A binder for the protein component of bacterial ribonuclease P faces a mixed chemical problem. The site combines lysines and arginines with acidic side chains and a hydrophobic patch, and any polar group buried there gives up its contact with water. The protein studied here, from the Terrabacteria group, was paired with a helical minibinder of 94 residues.

Target sequence: MNKQYRVKRNEDIEAILKKKDSYSNKYFVVYKKENHEANNFRYAISVGKKIGNAVIRNKVKRQLRSAIDSILLPTSKMDVFVVAKKSILDISYAEMVKQLIYMFNKLNIENKGAKL

Starting binder: QEEEEELTEDEREIIENLLDYGEEYAEAIASGNIRALAELLIDLEEAYYIVRAMEISEGERRRVRESFRYYRDLRRLAEEDPEFREAYEEALEQ

Modelled complex:
């Protein structure tokens, strides 16, 4: 896991949300905030209690981390917060990656998928 | 009195995902599961900041406060119990 890409402070998560710069679909909501003081792309993930039990929530969290890690551009100075919706349980990992690329593109978040 | 701001569908779903900590708390207390309680405190802290970011009505805020009633007790435990504080700090590093 690439811990250098984690938003670690709850105040920073709050700041992303307060920017109100977001897009959502059936599977997740993505919030973004440009962070010119950061050295790299950072993200946080929320998988709520109503998505499933602890085993299910941890699996979704690992999948989202792997998916975001596969498409992020490390030098992008962007803070991103991803909130899972229950329908995420209905798609494969490959589809999750495709959907994240779509969402990043809608939010103008630079990513490796846009170049694929 | 309901001075509700209309929550977006997304905001409502996020808030609903933050509710219902009571069963998890009760299970962790009953089993003496210090790690589960430490993880719950981390979750409640995150949830608190998420809710602060949203402009919810006082009625909605009251419902969220009920779900968060364990937060103060867990914070006190982290201040007063070295074993719990160590578990909490370890969980934060992950």
């Amino acid at each position: 896991m690439n811990k250098q890409y984690r938003v670690k402070r709850n105040e920073d998560i709050e700041a992303i949300l307060k920017k109100k710069d977001s897009y959502s679909n059936k599977y997740f909501v993505v919030y973004k905030k440009e962070n010119h003081e950061a050295n790299n792309f950072r993200y946080a993930i929320s998988v709520g209690k109503k998505i499933g039990n602890a085993v299910i929530r941890n699996k979704v969290k690992r999948q989202l981390r792997s998916a975001i890690d596969s498409i992020l551009l490390p030098t992008s100075k962007m803070d991103v917060f991803v909130v899972a919706k229950k329908s995420i349980l209905d798609i494969s990992y490959a589809e999750m990656v495709k959907q994240l690329i779509y969402m990043f593109n809608k939010l103008n978040i630079e990513n490796k998928g846009a170049k694929l | 009195q309901e001075e509700e701001e209309e929550l977006t569908e997304d905001e409502r779903e996020i808030i609903e995902n933050l509710l219902d900590y009571g069963e998890e708390y009760a299970e962790a207390i009953a089993s003496g599961n210090i790690r589960a309680l430490a993880e719950l405190l981390i979750d409640l802290e995150e949830a608190y900041y998420i809710v602060r970011a949203m402009e919810i009505s006082e009625g909605e805020r009251r419902r969220v406060r009920e779900s968060f009633r364990y937060y103060r007790d867990l914070r006190r435990l982290a201040e007063e119990d070295p074993e719990f504080r160590e578990a909490y700090e370890e969980a934060l590093e992950q």

All structures were modeled, so every effect on binding is a prediction rather than a measurement. Each trial mutated the best design so far, called the reference, and was compared with it.

## Trial 1: E60D

E60D, in the binder's third helix, was predicted to be tolerated. Neither glutamate nor the shorter aspartate made a lasting contact with the target, and the starting design remained the reference.

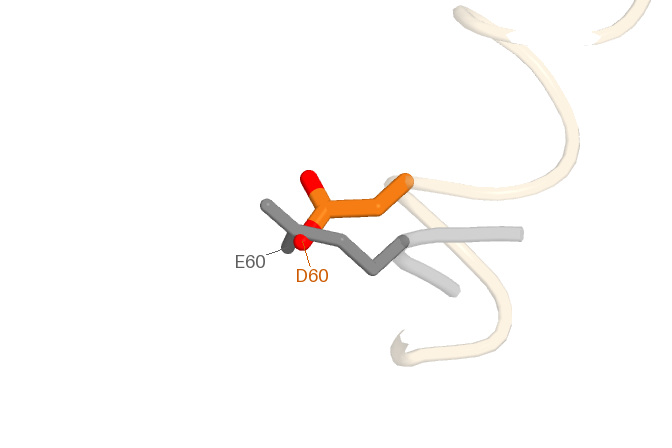
E60D, with no target residue near enough to draw; close-ups show the old side chain in gray, the new in orange and target residues in blue. Throughout, dashed lines are the polar contacts of just the one model drawn; a bond that most other predictions lack is treated as absent in the text.

## Trial 2: D43E

In the second helix, D43E was predicted to improve binding. Aspartate had formed a salt bridge with target K49, whereas glutamate also reached R57 and K61. The extra methylene probably carried the same negative charge farther into this basic cluster. The variant became the reference.

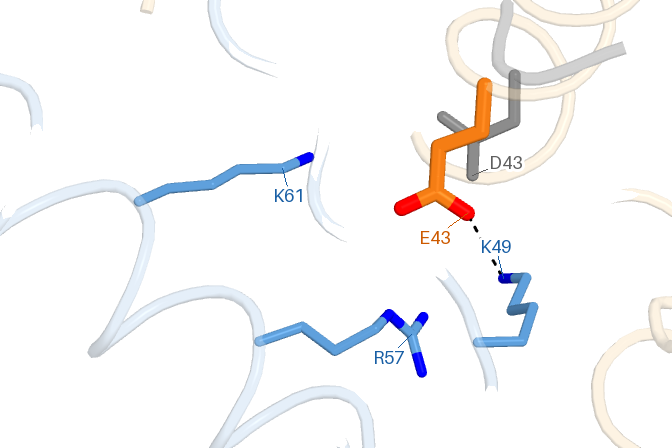
D43E with target K49, R57 and K61.

## Trial 3: E39T

The second-helix mutation E39T scored level with the reference. Neither residue engaged the target consistently, which may explain why the charge was dispensable. E39 was kept.

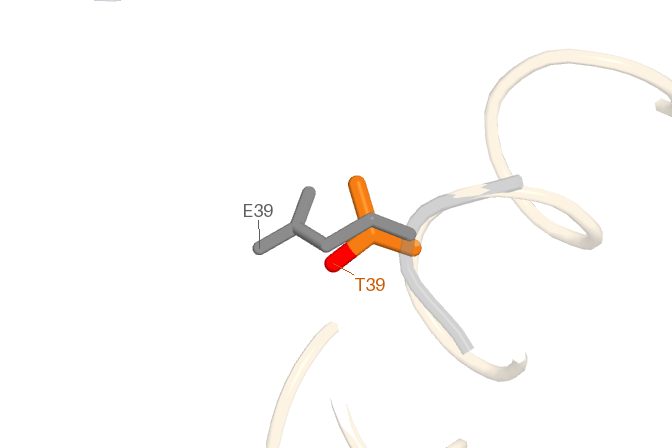
E39T, with no target residue near enough to draw.

## Trial 4: A53Y

A53Y, farther along that helix, was predicted to be severely damaging. Alanine had rested against target E14 and L17, but with tyrosine the complex could not be modeled reliably. The methyl group probably occupied a space too tight for an aromatic ring. Alanine stayed.

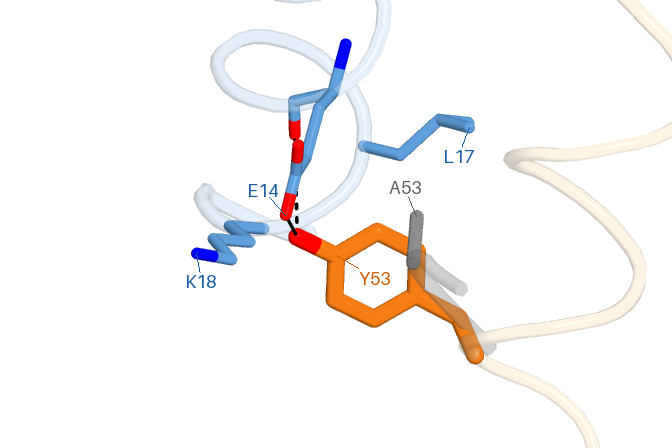
A53Y with target E14, L17 and K18.

## Trial 5: N17D

In the first helix, N17D left predicted binding essentially unchanged and was not adopted. Both asparagine and the similarly shaped aspartate lay against target G48 and K50. The added negative charge brought no evident benefit, despite the neighboring lysine.

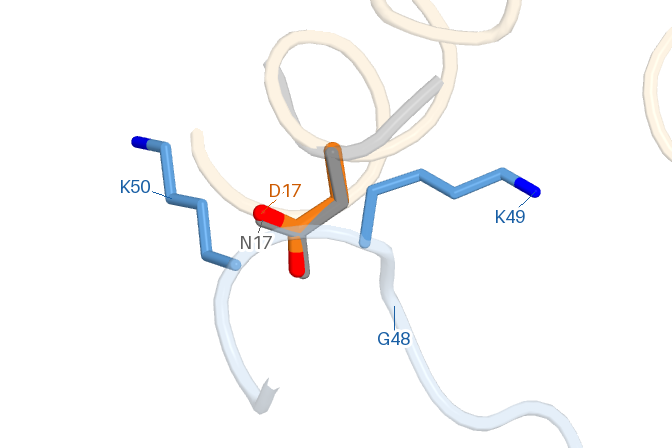
N17D with target G48, K49 and K50.

## Trial 6: E46Q

The second-helix mutation E46Q was predicted to be advantageous. Glutamine preserved the glutamate's contact with target I13 and added a hydrogen bond to the backbone of I45. An amide can donate a hydrogen bond, which a charged carboxylate cannot, and it probably cost less to bury beside a hydrophobic residue. The new reference carried D43E and E46Q.

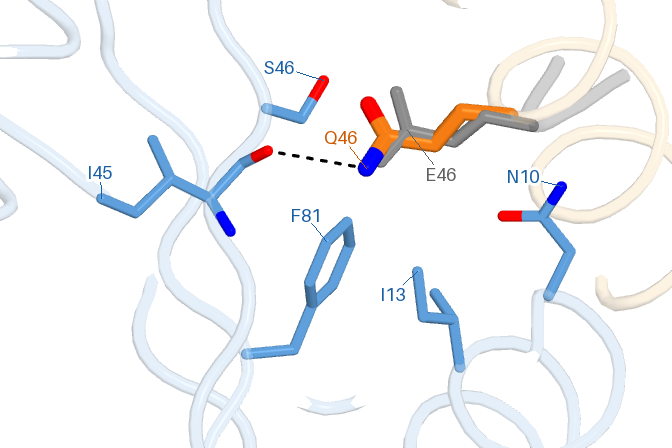
E46Q with target N10, I13, I45, S46 and F81.

## Trial 7: E24Q

With E24Q in the first helix, the design was expected to be a weaker binder. Glutamate had lain against target K49 and formed a salt bridge with R57, while glutamine only grazed them. The binder also lost the bridge from E43 to target K61 and the hydrogen bond from Q46 to target I45. The substitution that had suited position 46 here removed a charge that apparently helped seat the binder, and it was discarded.

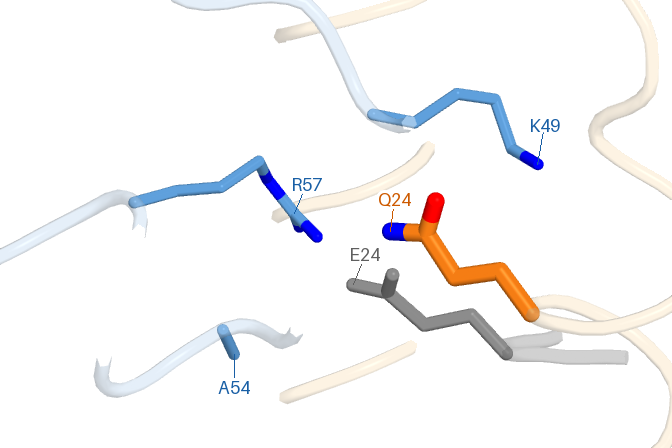
E24Q with target K49, A54 and R57.

## Trial 8: Q46T

Q46T scored below the reference. Threonine hydrogen-bonded to target N10 but gave up glutamine's contacts with I13 and the I45 backbone, probably because it was too short. A salt bridge gained between binder E24 and target K49 did not compensate, and Q46 was retained.

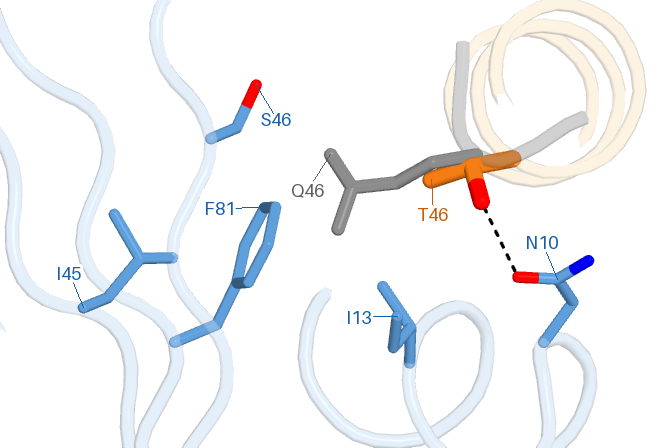
Q46T with target N10, I13, I45, S46 and F81.

## Trial 9: Y49D and I50R

Together, Y49D and I50R in the second helix were predicted to impair binding severely. Tyrosine had covered target N10, E11 and E14, and isoleucine had met L17 and F81. The variant had no dependable bound arrangement and was dropped. Aspartate may have been repelled by the glutamates, and arginine may have been costly to bury in the hydrophobic patch, but their effects could not be separated.

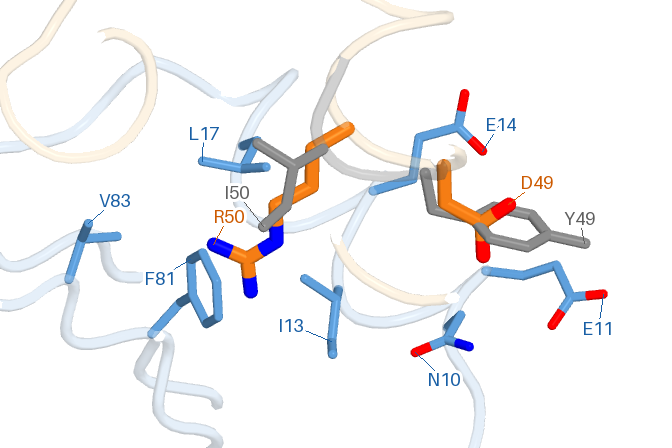
Y49D and I50R laid onto the earlier design's pose, with target N10, E11, I13, E14, L17, F81 and V83.

## Trial 10: A53D

A53D scored far below the reference and was rejected. Alanine's snug contact with target E14 and L17 again gave way to an uncertain model. Aspartate would have placed a negative charge beside a glutamate and a leucine. Taken with the tyrosine result, this suggested a need for a small, nonpolar residue.

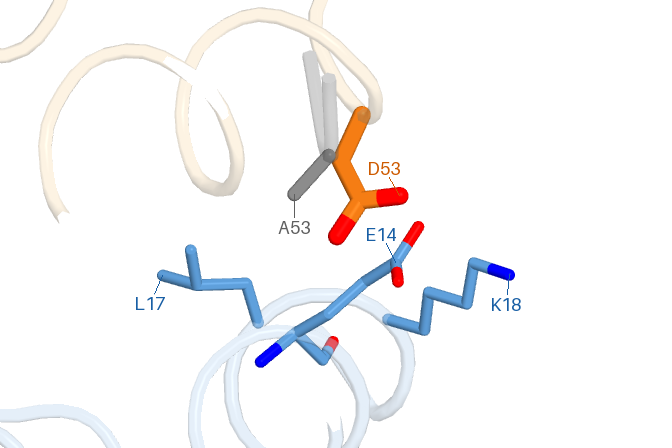
A53D with target E14, L17 and K18.

## Trial 11: E24W

E24W was predicted to be damaging. Tryptophan lay against target R57 but lacked glutamate's salt bridge and its contact with K49. Binder N17 and Y21 also lost contacts with that lysine, and binder E43 lost its bridge to R57. Since neither neutral replacement matched E24, its charge probably mattered, and it was kept.

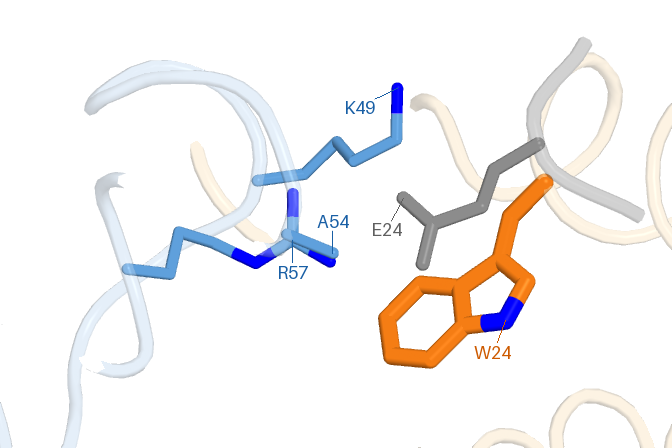
E24W with target K49, A54 and R57.

## Trial 12: D10A

The first-helix mutation D10A gave a design expected to be a weaker binder. Aspartate had touched target V29, hydrogen-bonded to S24 and formed a salt bridge with K85. Alanine touched V29 and Y31 but could make neither polar interaction, the likely reason for the decline. D10 remained.

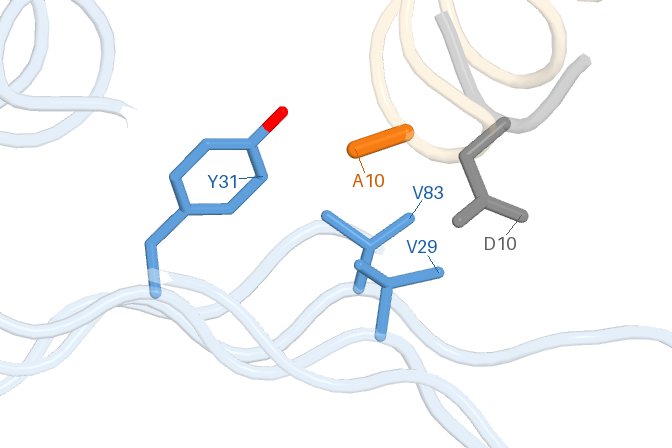
D10A, with the old binder laid onto the new pose, beside target V29, Y31 and V83.

## Trial 13: Q46F

Q46F was predicted to be strongly damaging and was set aside. Phenylalanine contacted target S46 and F81 as well as I13, but it could not reproduce glutamine's hydrogen bond to I45. Binder E43 also lost its bridge to target K61. Glutamate, threonine and phenylalanine all lacked the I45 bond, suggesting that it counted for more than added hydrophobic surface, although ring bulk may have contributed here.

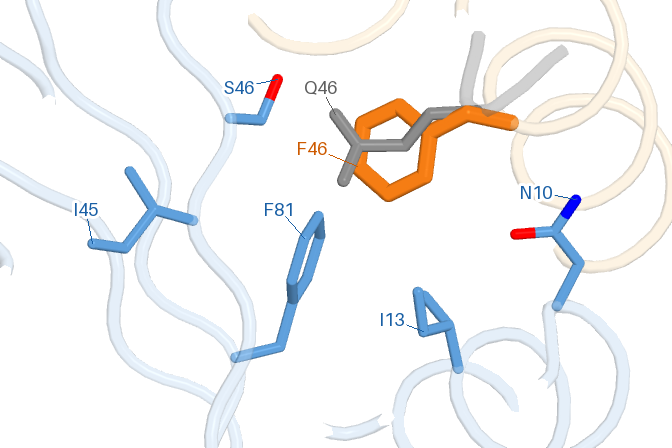
Q46F with target N10, I13, I45, S46 and F81.

## Trial 14: E39N

E39N was predicted to be tolerated. In this reference, glutamate only brushed target N58, and asparagine made no persistent contact. As with threonine, there seemed little to lose, and the reference stood.

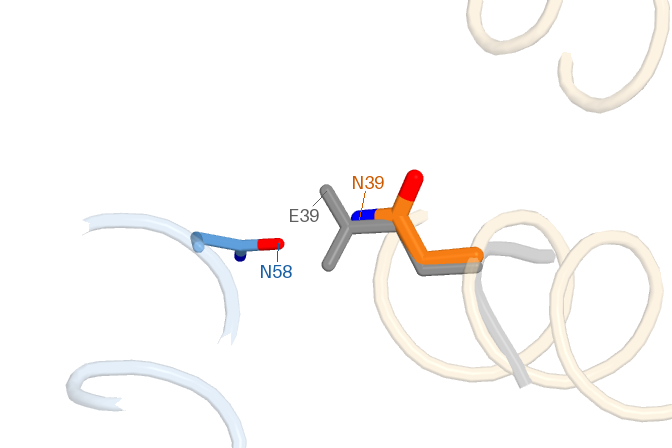
E39N with target N58.

## Trial 15: I14L

I14L, in the first helix, scored about the same as the reference. Isoleucine had contacted target Y31 and V83, whereas leucine kept only V83. The precise branching of this hydrophobic side chain appeared unimportant, and isoleucine stayed.

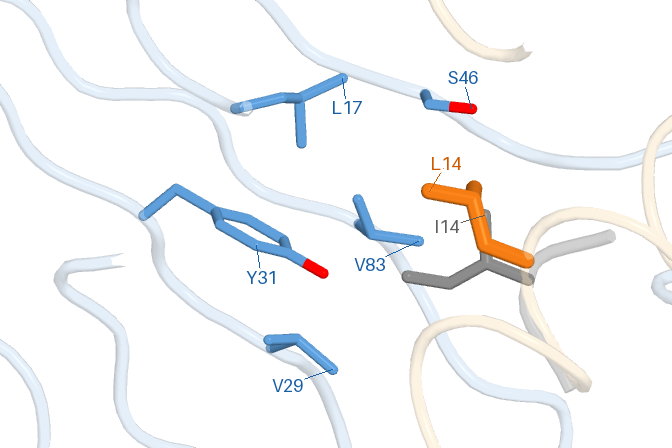
I14L with target L17, V29, Y31, S46 and V83.

## Trial 16: E93D

In the fourth helix, E93D had no clear effect on predicted binding and was not kept. The backbone of E93 had hydrogen-bonded to target K3, which aspartate scarcely touched. This contact between chain ends probably contributed little.

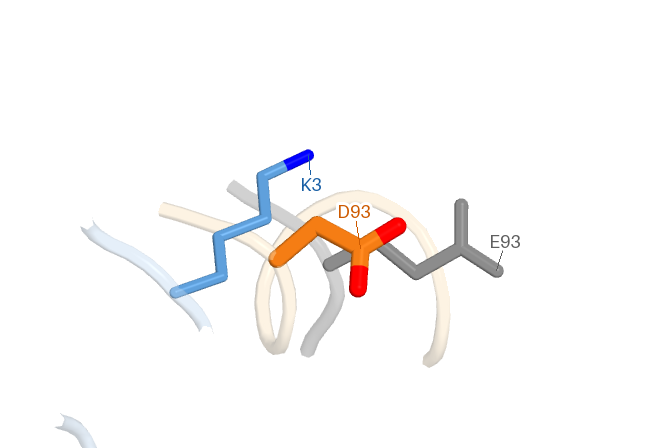
E93D with target K3.

## Trial 17: Y21F

The first-helix mutation Y21F was predicted to be neutral. Both rings lay against target K49, so the hydroxyl appeared dispensable. Binder E24 and E43 gained salt bridges to K49 while binder N17 lost contact with target G48, with no net advantage. Y21 was retained.

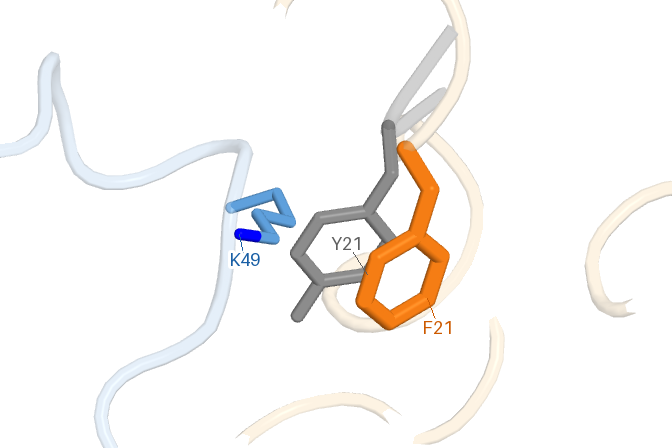
Y21F with target K49.

## Trial 18: E43R

E43R was predicted to impair binding. Glutamate's salt bridges with target R57 and K61 were replaced by a positive charge close to R57, which probably repelled it. Binder D20 gained contact with target K49, but binder Y21 lost its own, and the Q46 bond to target I45 disappeared. Glutamate stayed.

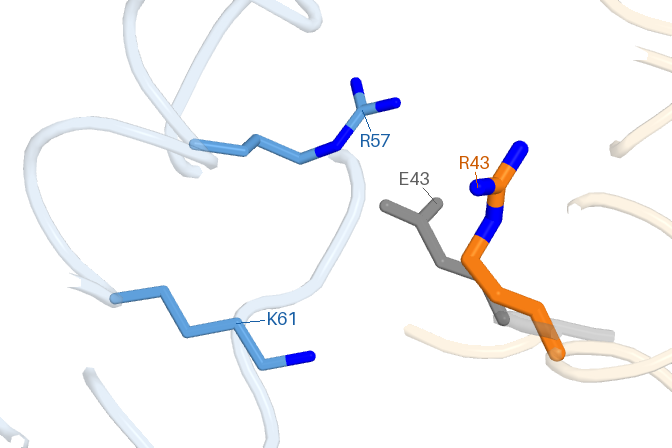
E43R with target R57 and K61.

## Trial 19: D20L and I50M

With D20L in the first helix and I50M in the second, the design was expected to be a much stronger binder. Leucine exchanged aspartate's salt bridge with target K50 for packing against K49 and K50, whose long hydrocarbon segments can suit a nonpolar partner. Binder E13 now touched K50 and took over the salt bridge. Methionine kept isoleucine's contacts with target L17 and F81 and added S46, perhaps through its longer, more flexible chain.

Elsewhere, binder I14 lost contact with target V83, and binder N17 bonded to the target K49 backbone through its side chain in place of its own backbone. Neither mutation was tested alone, so the gain could be credited only to the pair. Both were carried forward.

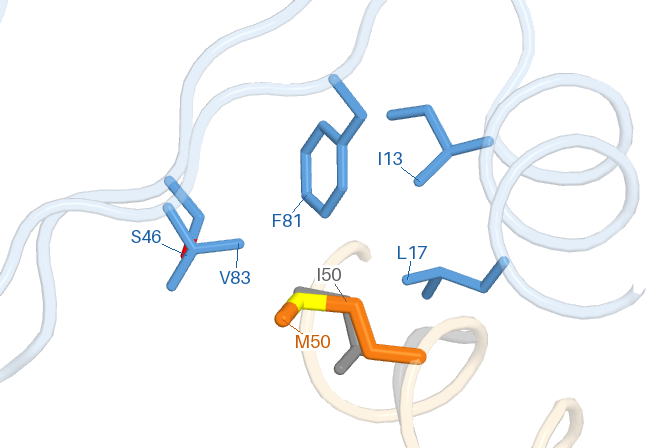
I50M with target I13, L17, S46, F81 and V83.

## What the predictions favored

The best design combined D20L, D43E, E46Q and I50M. It scored far above the starting binder, and its interface was modeled with confidence.

Final binder: QEEEEELTEDEREIIENLLLYGEEYAEAIASGNIRALAELLIELEQAYYMVRAMEISEGERRRVRESFRYYRDLRRLAEEDPEFREAYEEALEQ

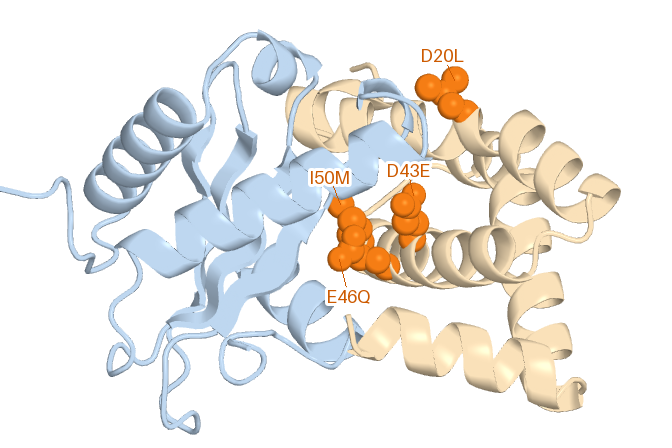
The final complex, with the target in pale blue, the binder in pale orange and side chains that differ from the start as orange spheres.

The predictions favored acidic binder residues facing the target's basic groups: glutamates at 24 and 43 toward K49, R57 and K61, and aspartate at 10 toward K85 and S24. Binder position 46 called for glutamine, a neutral donor long enough to reach the target I45 backbone.

Around target L17, the models favored a small alanine at binder position 53 and a hydrophobic residue at 50, with binder Y49 covering the adjacent helix. Methionine at 50 and leucine at 20 were supported as a pair, and either tyrosine or phenylalanine served at 21 against target K49. Binder positions 14, 17, 39, 60 and 93 accepted the modest substitutions tried.

The changes to avoid were bulk or negative charge at binder position 53, an aromatic ring or a short side chain at 46, charges introduced together at 49 and 50, a positive charge at 43, and removal of the carboxylate at 10 or 24.